Editing a nanobody against LuxO

The target is the bacterial regulatory protein LuxO, possibly a single domain of it: MIESAASSKATVFITGESGTGKEVCAEAVHAASPRNDKPFVALNCAAIPKELIESELFGHVKGAFTGASTERQGAVELAHQGTLFLDELCEMDLDLQSKLLRFIQTGTYQKVGASKTNTVDVRFVCATNRNPWQEVQEGRFREDLYYRLHVIPVSLPPLRERGDDVLEIAHALLA

The starting nanobody, numbered sequentially like the target rather than by an antibody scheme: EVQLVESGGGLVQAGGSLRLSCVASGIILGDNFTAWYRQPPGNERDWVATIEGGDTDYADSVKGRFTVSRDNAKNTLYLQMNSLEPEDTATYYCWDREAQIWGQGTLVTVSS

The two are predicted to dock like this:
């Protein structure tokens, strides 16, 4: 029973083409985890303007940037005690990757426009349709972040090459 | 199904005007943070204008020439573009923060 309680927060890193079921896989990881009754919060970095990704992730204070007329909670705060799914994380610029790395290491972050440090407890599931190691080699993805996130890798084949067994894959990885 | 559908793009001469529409279905725009972006050929997508509640804001390059507005009865976001310049040539997209989706885009070409 050395249940992987210590690894219950181990990051799952999903790769696969768009539409291969990466979010369904992430939901299955959450459902099979000890946090299954806590929030599952998804953030698709490709569906967000690049300059707003940090604000959607960490939140912002009023007036933090042009158009920030109200304060906003970030996805990390909404995912407290639960699971945060970061889809297409290679869309993050290098500066945001540095802030994400610090957050993964410490559980602490700052809202955009503030210096106050906040703390949350979040389990990560990450996904990309790119080759993450190639992004590292080409200087668009931090190597240190790659190693911190690439703990439990899962590769989803294109739909043309597979059946719909993503739930079984997620369960096997968590067992 | 949540969708944003942009329309109103086309070819226009410099100095001309165009009004773009973004019709939402499956979501009510209401007071949401909703924005216009544009992607010039071969370039990254750039912010143009934002509306949230009654507050509007604009990129410096379009301030005074473009007006964002919303008609909640028609669930539609508008971008009135005046005094168009060749540099305004781009595919224009709308985006809604609550749904976190993009529209398909509408192409605006400004000829000199």
């Amino acid at each position: 029973m050395i249940e992987s309680a210590a690894s219950s927060k181990a990051t799952v890193f999903i790769t696969g083409e768009s539409g291969t079921g990466k979010e369904v896989c992430a939901e299955a990881v959450h459902a099979a985890s000890p946090r299954n009754d806590k929030p599952f919060v998804a953030l698709n970095c490709a569906a967000i303007p690049k300059e707003l990704i940090e604000s959607e992730l960490f939140g912002h204070v009023k007036g933090a940037f042009t158009g920030a007329s109200t304060e906003r909670q970030g996805a990390v705060e909404l995912a407290h005690q639960g699971t945060l799914f970061l889809d297409e994380l290679c869309e993050m610029d290098l500066d945001l990757q540095s802030k994400l790395l610090r957050f993964i290491q410490t559980g602490t972050y700052q809202k955009v426009g503030a210096s106050k440090t906040n703390t949350v407890d979040v389990r990560f599931v990450c996904a990309t349709n790119r080759n993450p190691w190639q992004e590292v080699q080409e200087g668009r993805f931090r190597e240190d972040l790659y190693y911190r996130l690439h703990v439990i890798p899962v590769s989803l084949p294109p739909l043309r090459e597979r059946g719909d067994d993503v739930l079984e894959i997620a369960h096997a990885l968590l067992a | 199904e949540v969708q944003l559908v942009e329309s109103g793009g086309g070819l226009v001469q410099a100095g001309g005007s165009l009004r773009l529409s973004c019709v939402a279905s499956g979501i009510i725009l209401g007071d949401n943070f909703t924005a216009w972006y544009r992607q010039p050929p071969g370039n990254e997508r750039d912010w143009v204008a934002t509306i949230e509640g009654g507050d509007t804001d604009y990129a410096d390059s379009v301030k005074g020439r473009f007006t964002v507005s919303r008609d909640n009865a028609k669930n539609t976001l508008y971008l009135q573009m005046n005094s168009l310049e060749p540099e305004d040539t781009a595919t224009y997209y709308c985006w809604d923060r609550e749904a976190q989706i993009w529209g398909q885009g509408t192409l605006v070409t400004v000829s000199s």

All structures and outcomes here are computed predictions, judged at the binding interface, and none is measured.

1. Q: What does R97->Q do in the binder's CDR3? A: It is predicted to impair binding. R97 lies against the target's E56 and R72, despite sharing a positive charge with R72. Glutamine removes that repulsion, but the variant cannot be placed reliably on the target, so arginine may contribute more than it costs. The starting sequence remains the best design so far.

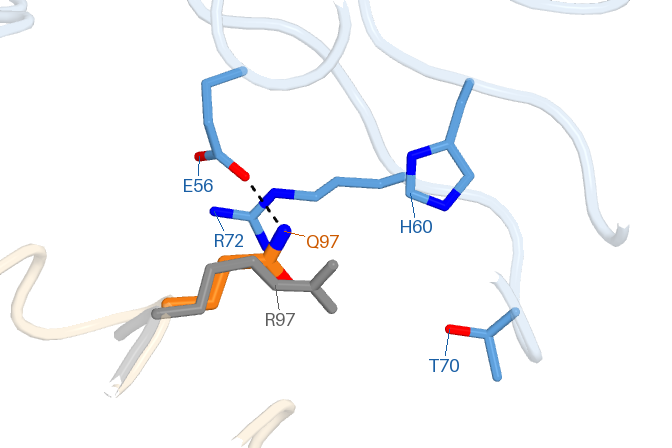
R97->Q near the target's E56, H60, T70 and R72, with the old side chain gray, the new one orange and target residues blue. Only one of the repeated predictions is pictured each time, with dashes for its possible hydrogen bonds; the description keeps to bonds found in a majority of the models.

2. Q: How does E52->S fare in the binder's CDR2? A: This edit is expected to help. Glutamate hydrogen-bonds to the target's loop residues S69 and T70, while serine rests against nearby G67. Glycine has no side chain, so a small neighbor may fit more closely here, and serine also avoids the cost of partly burying a charge. S52 is carried forward.

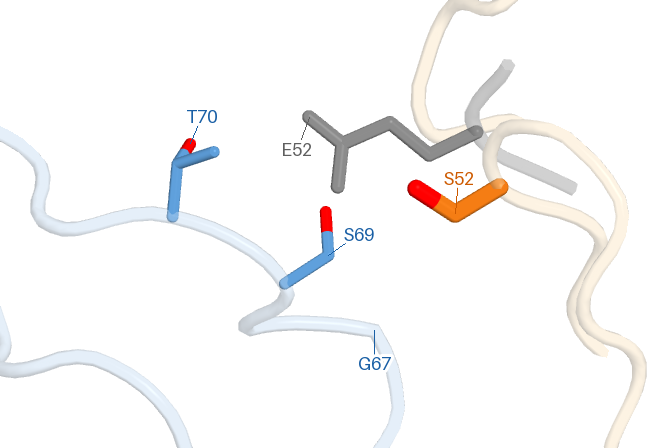
E52->S beside the target's G67, S69 and T70.

3. Q: What happens with D57->V, also in CDR2? A: The variant is predicted to bind far worse. The binder's D57 both touches and hydrogen-bonds to the target's T66. Valine's side chain cannot make such a bond, which may matter, although the model finds no dependable arrangement of the complex in which to check. D57 stays.

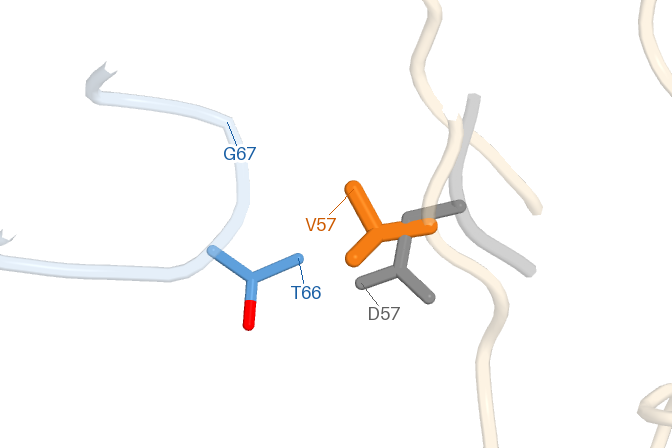
D57->V beside the target's T66 and G67.

4. Q: How does the binder do with F33->Y in CDR1 together with D57->I in CDR2? A: The pair is inferior by the score. Tyrosine keeps phenylalanine's contacts with the target's L52 and G67. Isoleucine still touches the target's T66 but gives up the hydrogen bond. That loss is a plausible cause, in line with the valine result, though this step cannot separate the edits. Neither is kept.

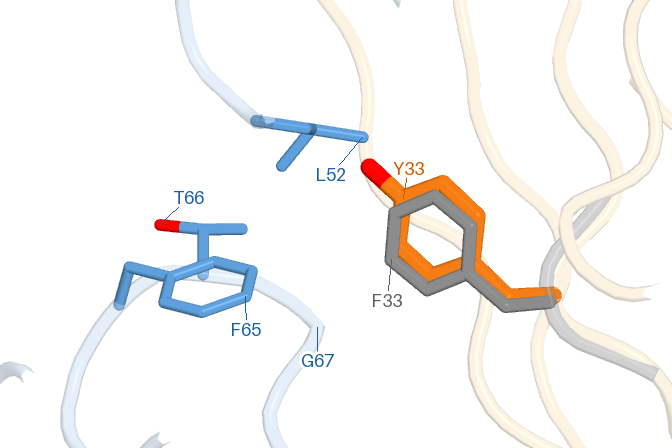
F33->Y with the target's L52, F65, T66 and G67.

5. Q: What comes of W95->I and R97->E, both in CDR3? A: Together they are expected to hurt badly. The binder's W95 spreads across the target's I48, P49 and L52 and hydrogen-bonds to the backbone of A47. Isoleucine has neither the broad ring nor its NH donor. Glutamate at 97 might attract the target's R72, but it could equally repel E56. With no trustworthy placement for the variant, these remain inferences, and both edits are dropped.

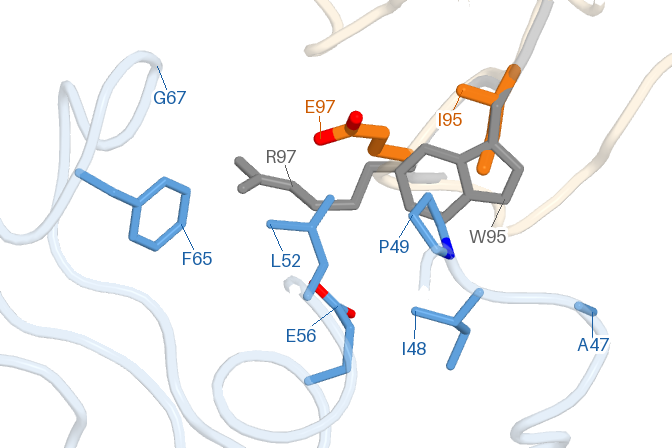
W95->I and R97->E laid onto the earlier design's pose, near the target's A47, I48, P49, L52 and E56.

6. Q: What about W95->V on its own? A: It is predicted to be very harmful. Again the complex cannot be modelled with confidence, and this time a single edit is responsible. Valine is hydrophobic, but probably too small to cover the target's I48, P49 and L52, and its side chain offers no hydrogen bond to A47. The binder keeps W95.

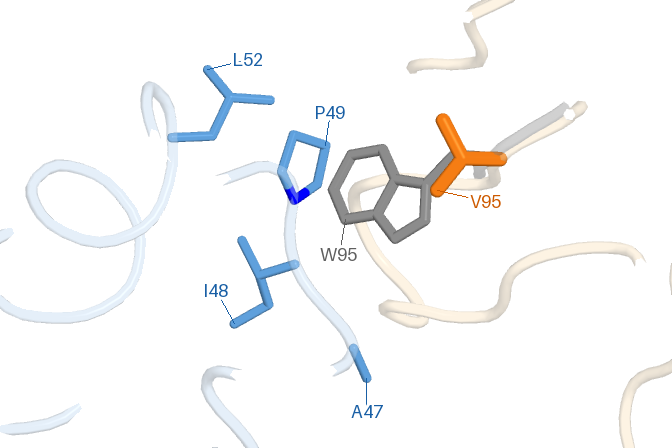
W95->V laid onto the earlier design's pose, beside the target's A47, I48, P49 and L52.

7. Q: Does I28->E in CDR1 make a difference? A: It is predicted to be harmless, scoring about level with the best design so far. Neither side chain makes lasting contact with the target, which probably explains why exchanging a hydrophobic group for a charge matters so little. The edit is not adopted.

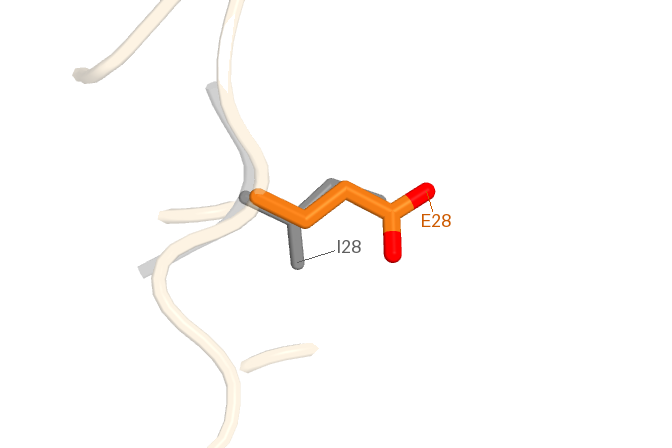
I28->E, with no target residue close enough to draw.

8. Q: What is the effect of N32->D with F33->Y in CDR1? A: The pair is predicted to improve binding. The binder's N32 has no consistent partner, whereas aspartate forms a salt bridge with the target's loop residue R72. Y33 lies against the target's L52 and G67, just as phenylalanine does. Elsewhere, the binder's Y37 loses its packing against the target's E51, and the binder's Q100 its packing against I48. The new charge pairing is an attractive explanation for the net gain, but neither edit is tested alone. Both are carried forward.

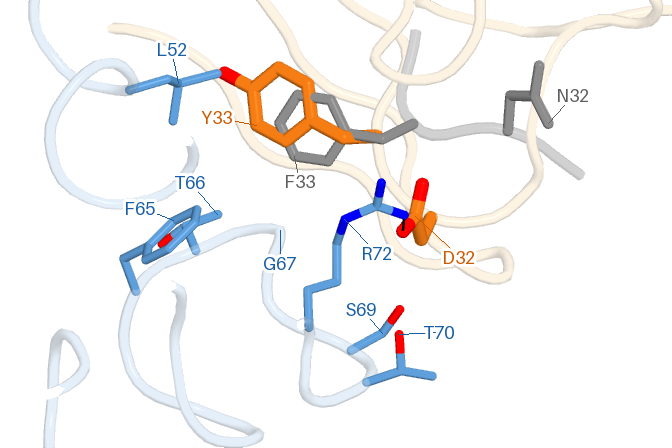
N32->D and F33->Y with the target's L52, G67, T70 and R72.

9. Q: How does L29->F in CDR1 turn out? A: This variant is predicted to bind worse. Neither leucine nor phenylalanine reliably reaches the target, so direct contacts do not explain the result. The binder's Q100 regains contact with the target's I48, while the binder's W102 loses a hydrogen bond to the backbone of A46. The larger ring may shift the nanobody indirectly. L29 is retained.

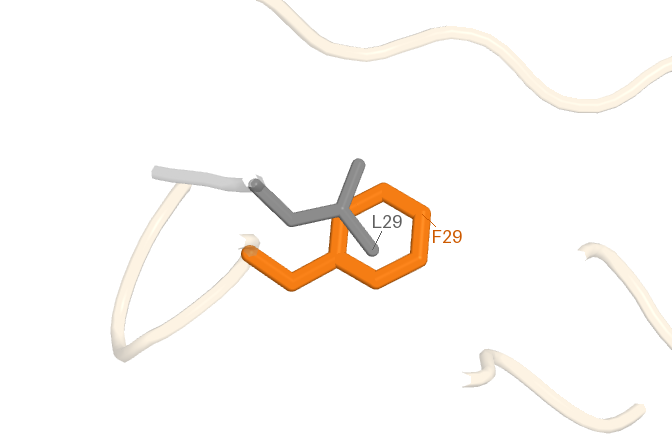
L29->F, with no target residue near enough to show.

10. Q: What follows from Y33->Q in CDR1 plus I101->M in CDR3? A: The combination is far inferior by the score. Tyrosine covers the target's L52 and G67, but glutamine only grazes L52. At 101, both side chains merely brush the target's A47. The binder's S52 also loses its packing and backbone hydrogen bond with the target's G67, and the binder's E98 loses a salt bridge with R72, although its W47 gains contact with T66. Removing the ring may loosen this side of the interface, but methionine could share the blame. Both edits are discarded.

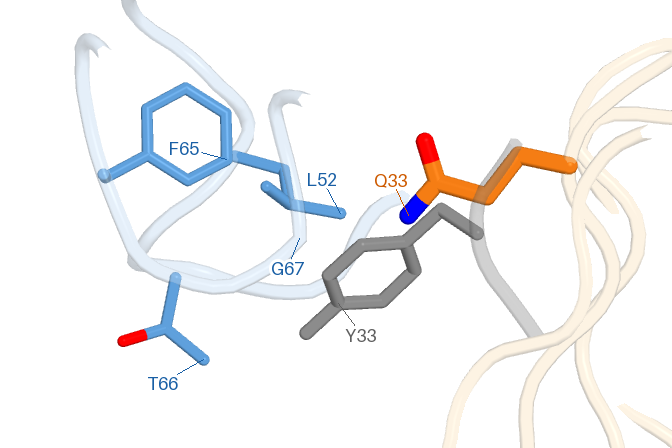
Y33->Q near the target's L52, F65, T66 and G67.

11. Q: What does D32->W do in CDR1? A: It is expected to hurt. The salt bridge to the target's R72 gives way to faint contacts with G67, S69, T70 and R72, and the binder's R97 no longer lies against R72. This polar stretch of target loop seems to favor a complementary charge over a large ring. D32 stays.

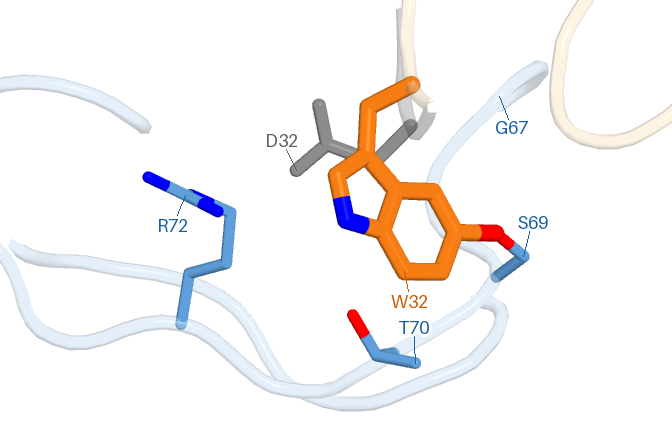
D32->W beside the target's G67, S69, T70 and R72.

12. Q: And I101->Y in CDR3? A: It is predicted to be helpful. Like isoleucine, tyrosine only skims the target's A47, so its own contacts do not account for the gain. The neighboring binder residue Q100 regains contact with the target's I48, perhaps because CDR3 settles differently. That contact also returns in step 9 without an overall benefit, so it is a partial explanation at most. Y101 joins the best design so far.

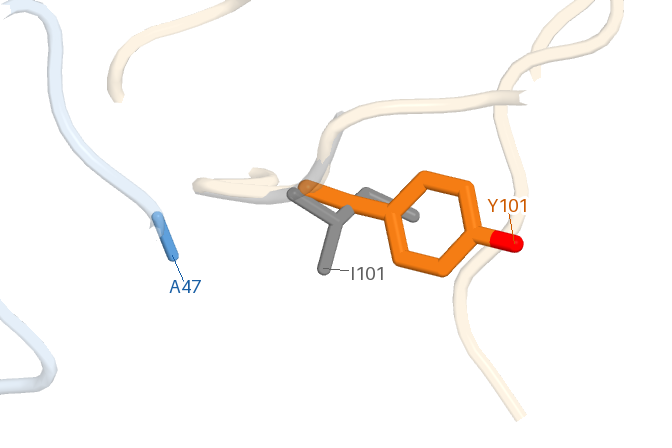
I101->Y beside the target's A47.

13. Q: How does R97->Q fare in CDR3 of the design as it now stands? A: It is predicted to impair binding greatly. Here the binder's R97 forms a salt bridge with the target's helix residue E56. Glutamine still touches E56 and R72 but replaces that bridge with a hydrogen bond, and the bridge from the binder's D32 to R72 disappears too. Arginine appears to support a network of charges worth more than relief from the nearby like charge. R97 is kept.

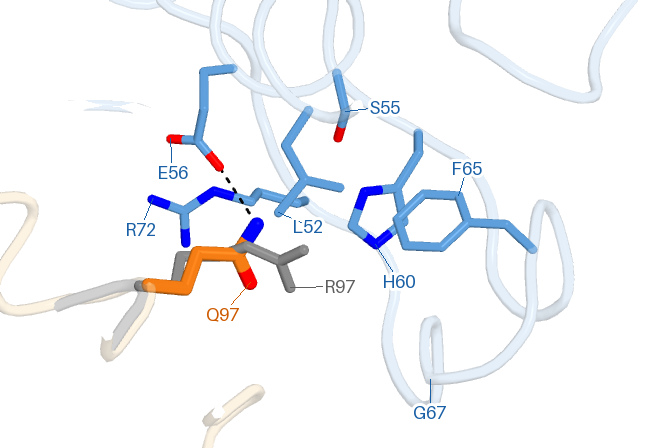
R97->Q among the target's L52, E56, H60 and R72.

14. Q: What happens when D32->N accompanies Y33->K in CDR1? A: The pair is expected to hurt severely. Asparagine removes the charge that pairs with the target's R72, and lysine puts a flexible, positive chain where a ring meets the target's L52 and G67. Either could be costly, but the variant's position on the target is too uncertain to show its contacts. Neither edit is carried forward.

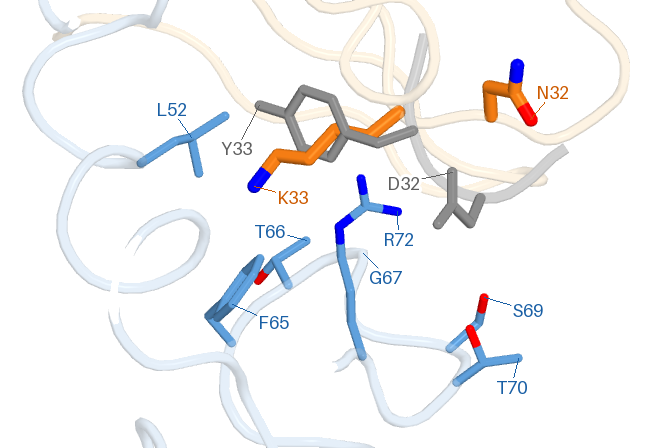
D32->N and Y33->K near the target's L52, G67, T70 and R72.

15. Q: What is the result of D32->E in CDR1 with Q100->Y in CDR3? A: The variant is predicted to bind much worse. Glutamate preserves the salt bridge with the target's R72. Tyrosine keeps glutamine's contact with the target's I48 and a hydrogen bond to E56, and also presses against E56. The contacts therefore do not explain the drop. Both replacements are larger and might strain the fit, but neither is isolated. The binder retains D32 and Q100.

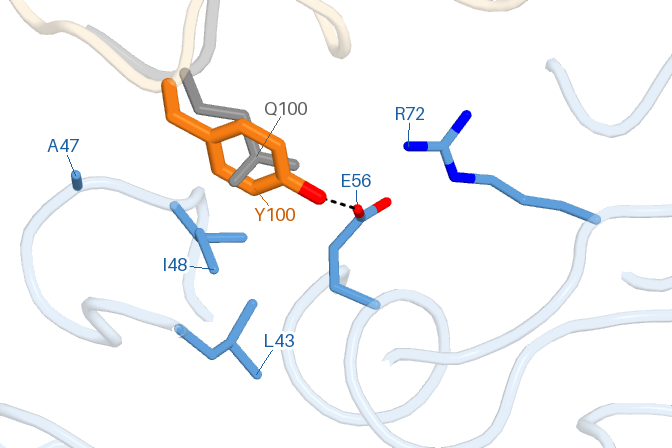
Q100->Y with the target's A47, I48, E56 and R72.

16. Q: How do D32->G and Y33->H work out in CDR1? A: Together they are predicted to be strongly harmful. Glycine gives up the salt bridge with the target's R72, and histidine's smaller, more polar ring only lightly meets L52 and G67. The binder's Y37 recovers contact with the target's E51, apparently too little to compensate. Either edit may contribute to the decline, and both are dropped.

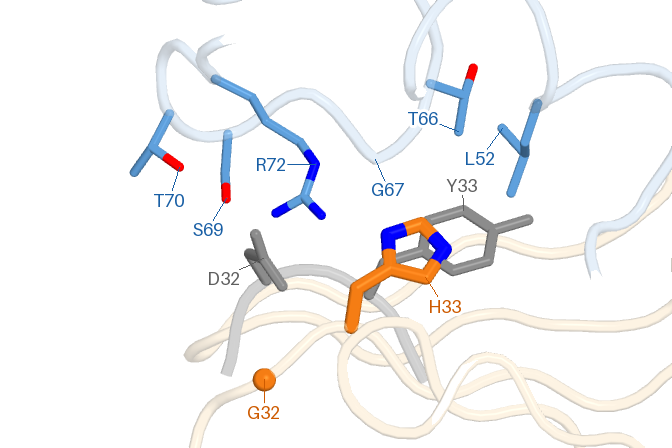
D32->G and Y33->H near the target's L52, G67, T70 and R72.

The best design overall comes from step 12 and carries N32->D, F33->Y, E52->S and I101->Y. It is far superior to the start by the score, and its predicted interface is moderately confident.

Its sequence is: EVQLVESGGGLVQAGGSLRLSCVASGIILGDDYTAWYRQPPGNERDWVATISGGDTDYADSVKGRFTVSRDNAKNTLYLQMNSLEPEDTATYYCWDREAQYWGQGTLVTVSS

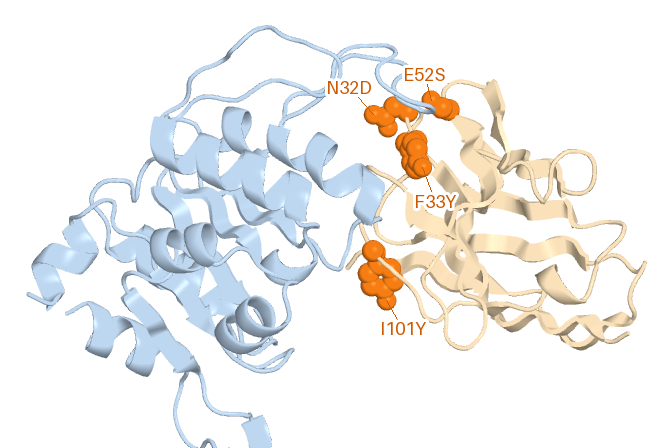
The whole final complex, with the target pale blue, the binder pale orange and the side chains that differ from the start as orange spheres.

What does LuxO want from a binder? The predictions favor aromatic cover for the target's stretch from A46 to L52. The binder's W95 spans I48, P49 and L52 and bonds to the backbone of A47, while its Y33 covers L52 and G67. From the framework, Y37 and W102 meet the target's P49 and hydrogen-bond to E51 and the A46 backbone respectively, and the binder's E44 pairs with the target's K50, though these positions are never edited.

Around that patch, the predictions favor matched charges and compact polar groups. The binder's D32 pairs with the target's R72, and its R97 and Q100 engage the target's E56. In CDR2, the small S52 hydrogen-bonds to the target's S69 in the final model, and D57 bonds to T66. Tyrosine is favored at binder position 101, for reasons that remain unclear.

The computed results argue against small aliphatic residues at binder position 95, hydrophobic ones at 57, loss of the positive charge at 97, tryptophan at 32 and phenylalanine at 29. Replacing the six-membered ring at 33 or enlarging Q100 also looks risky, although that evidence comes only from paired edits.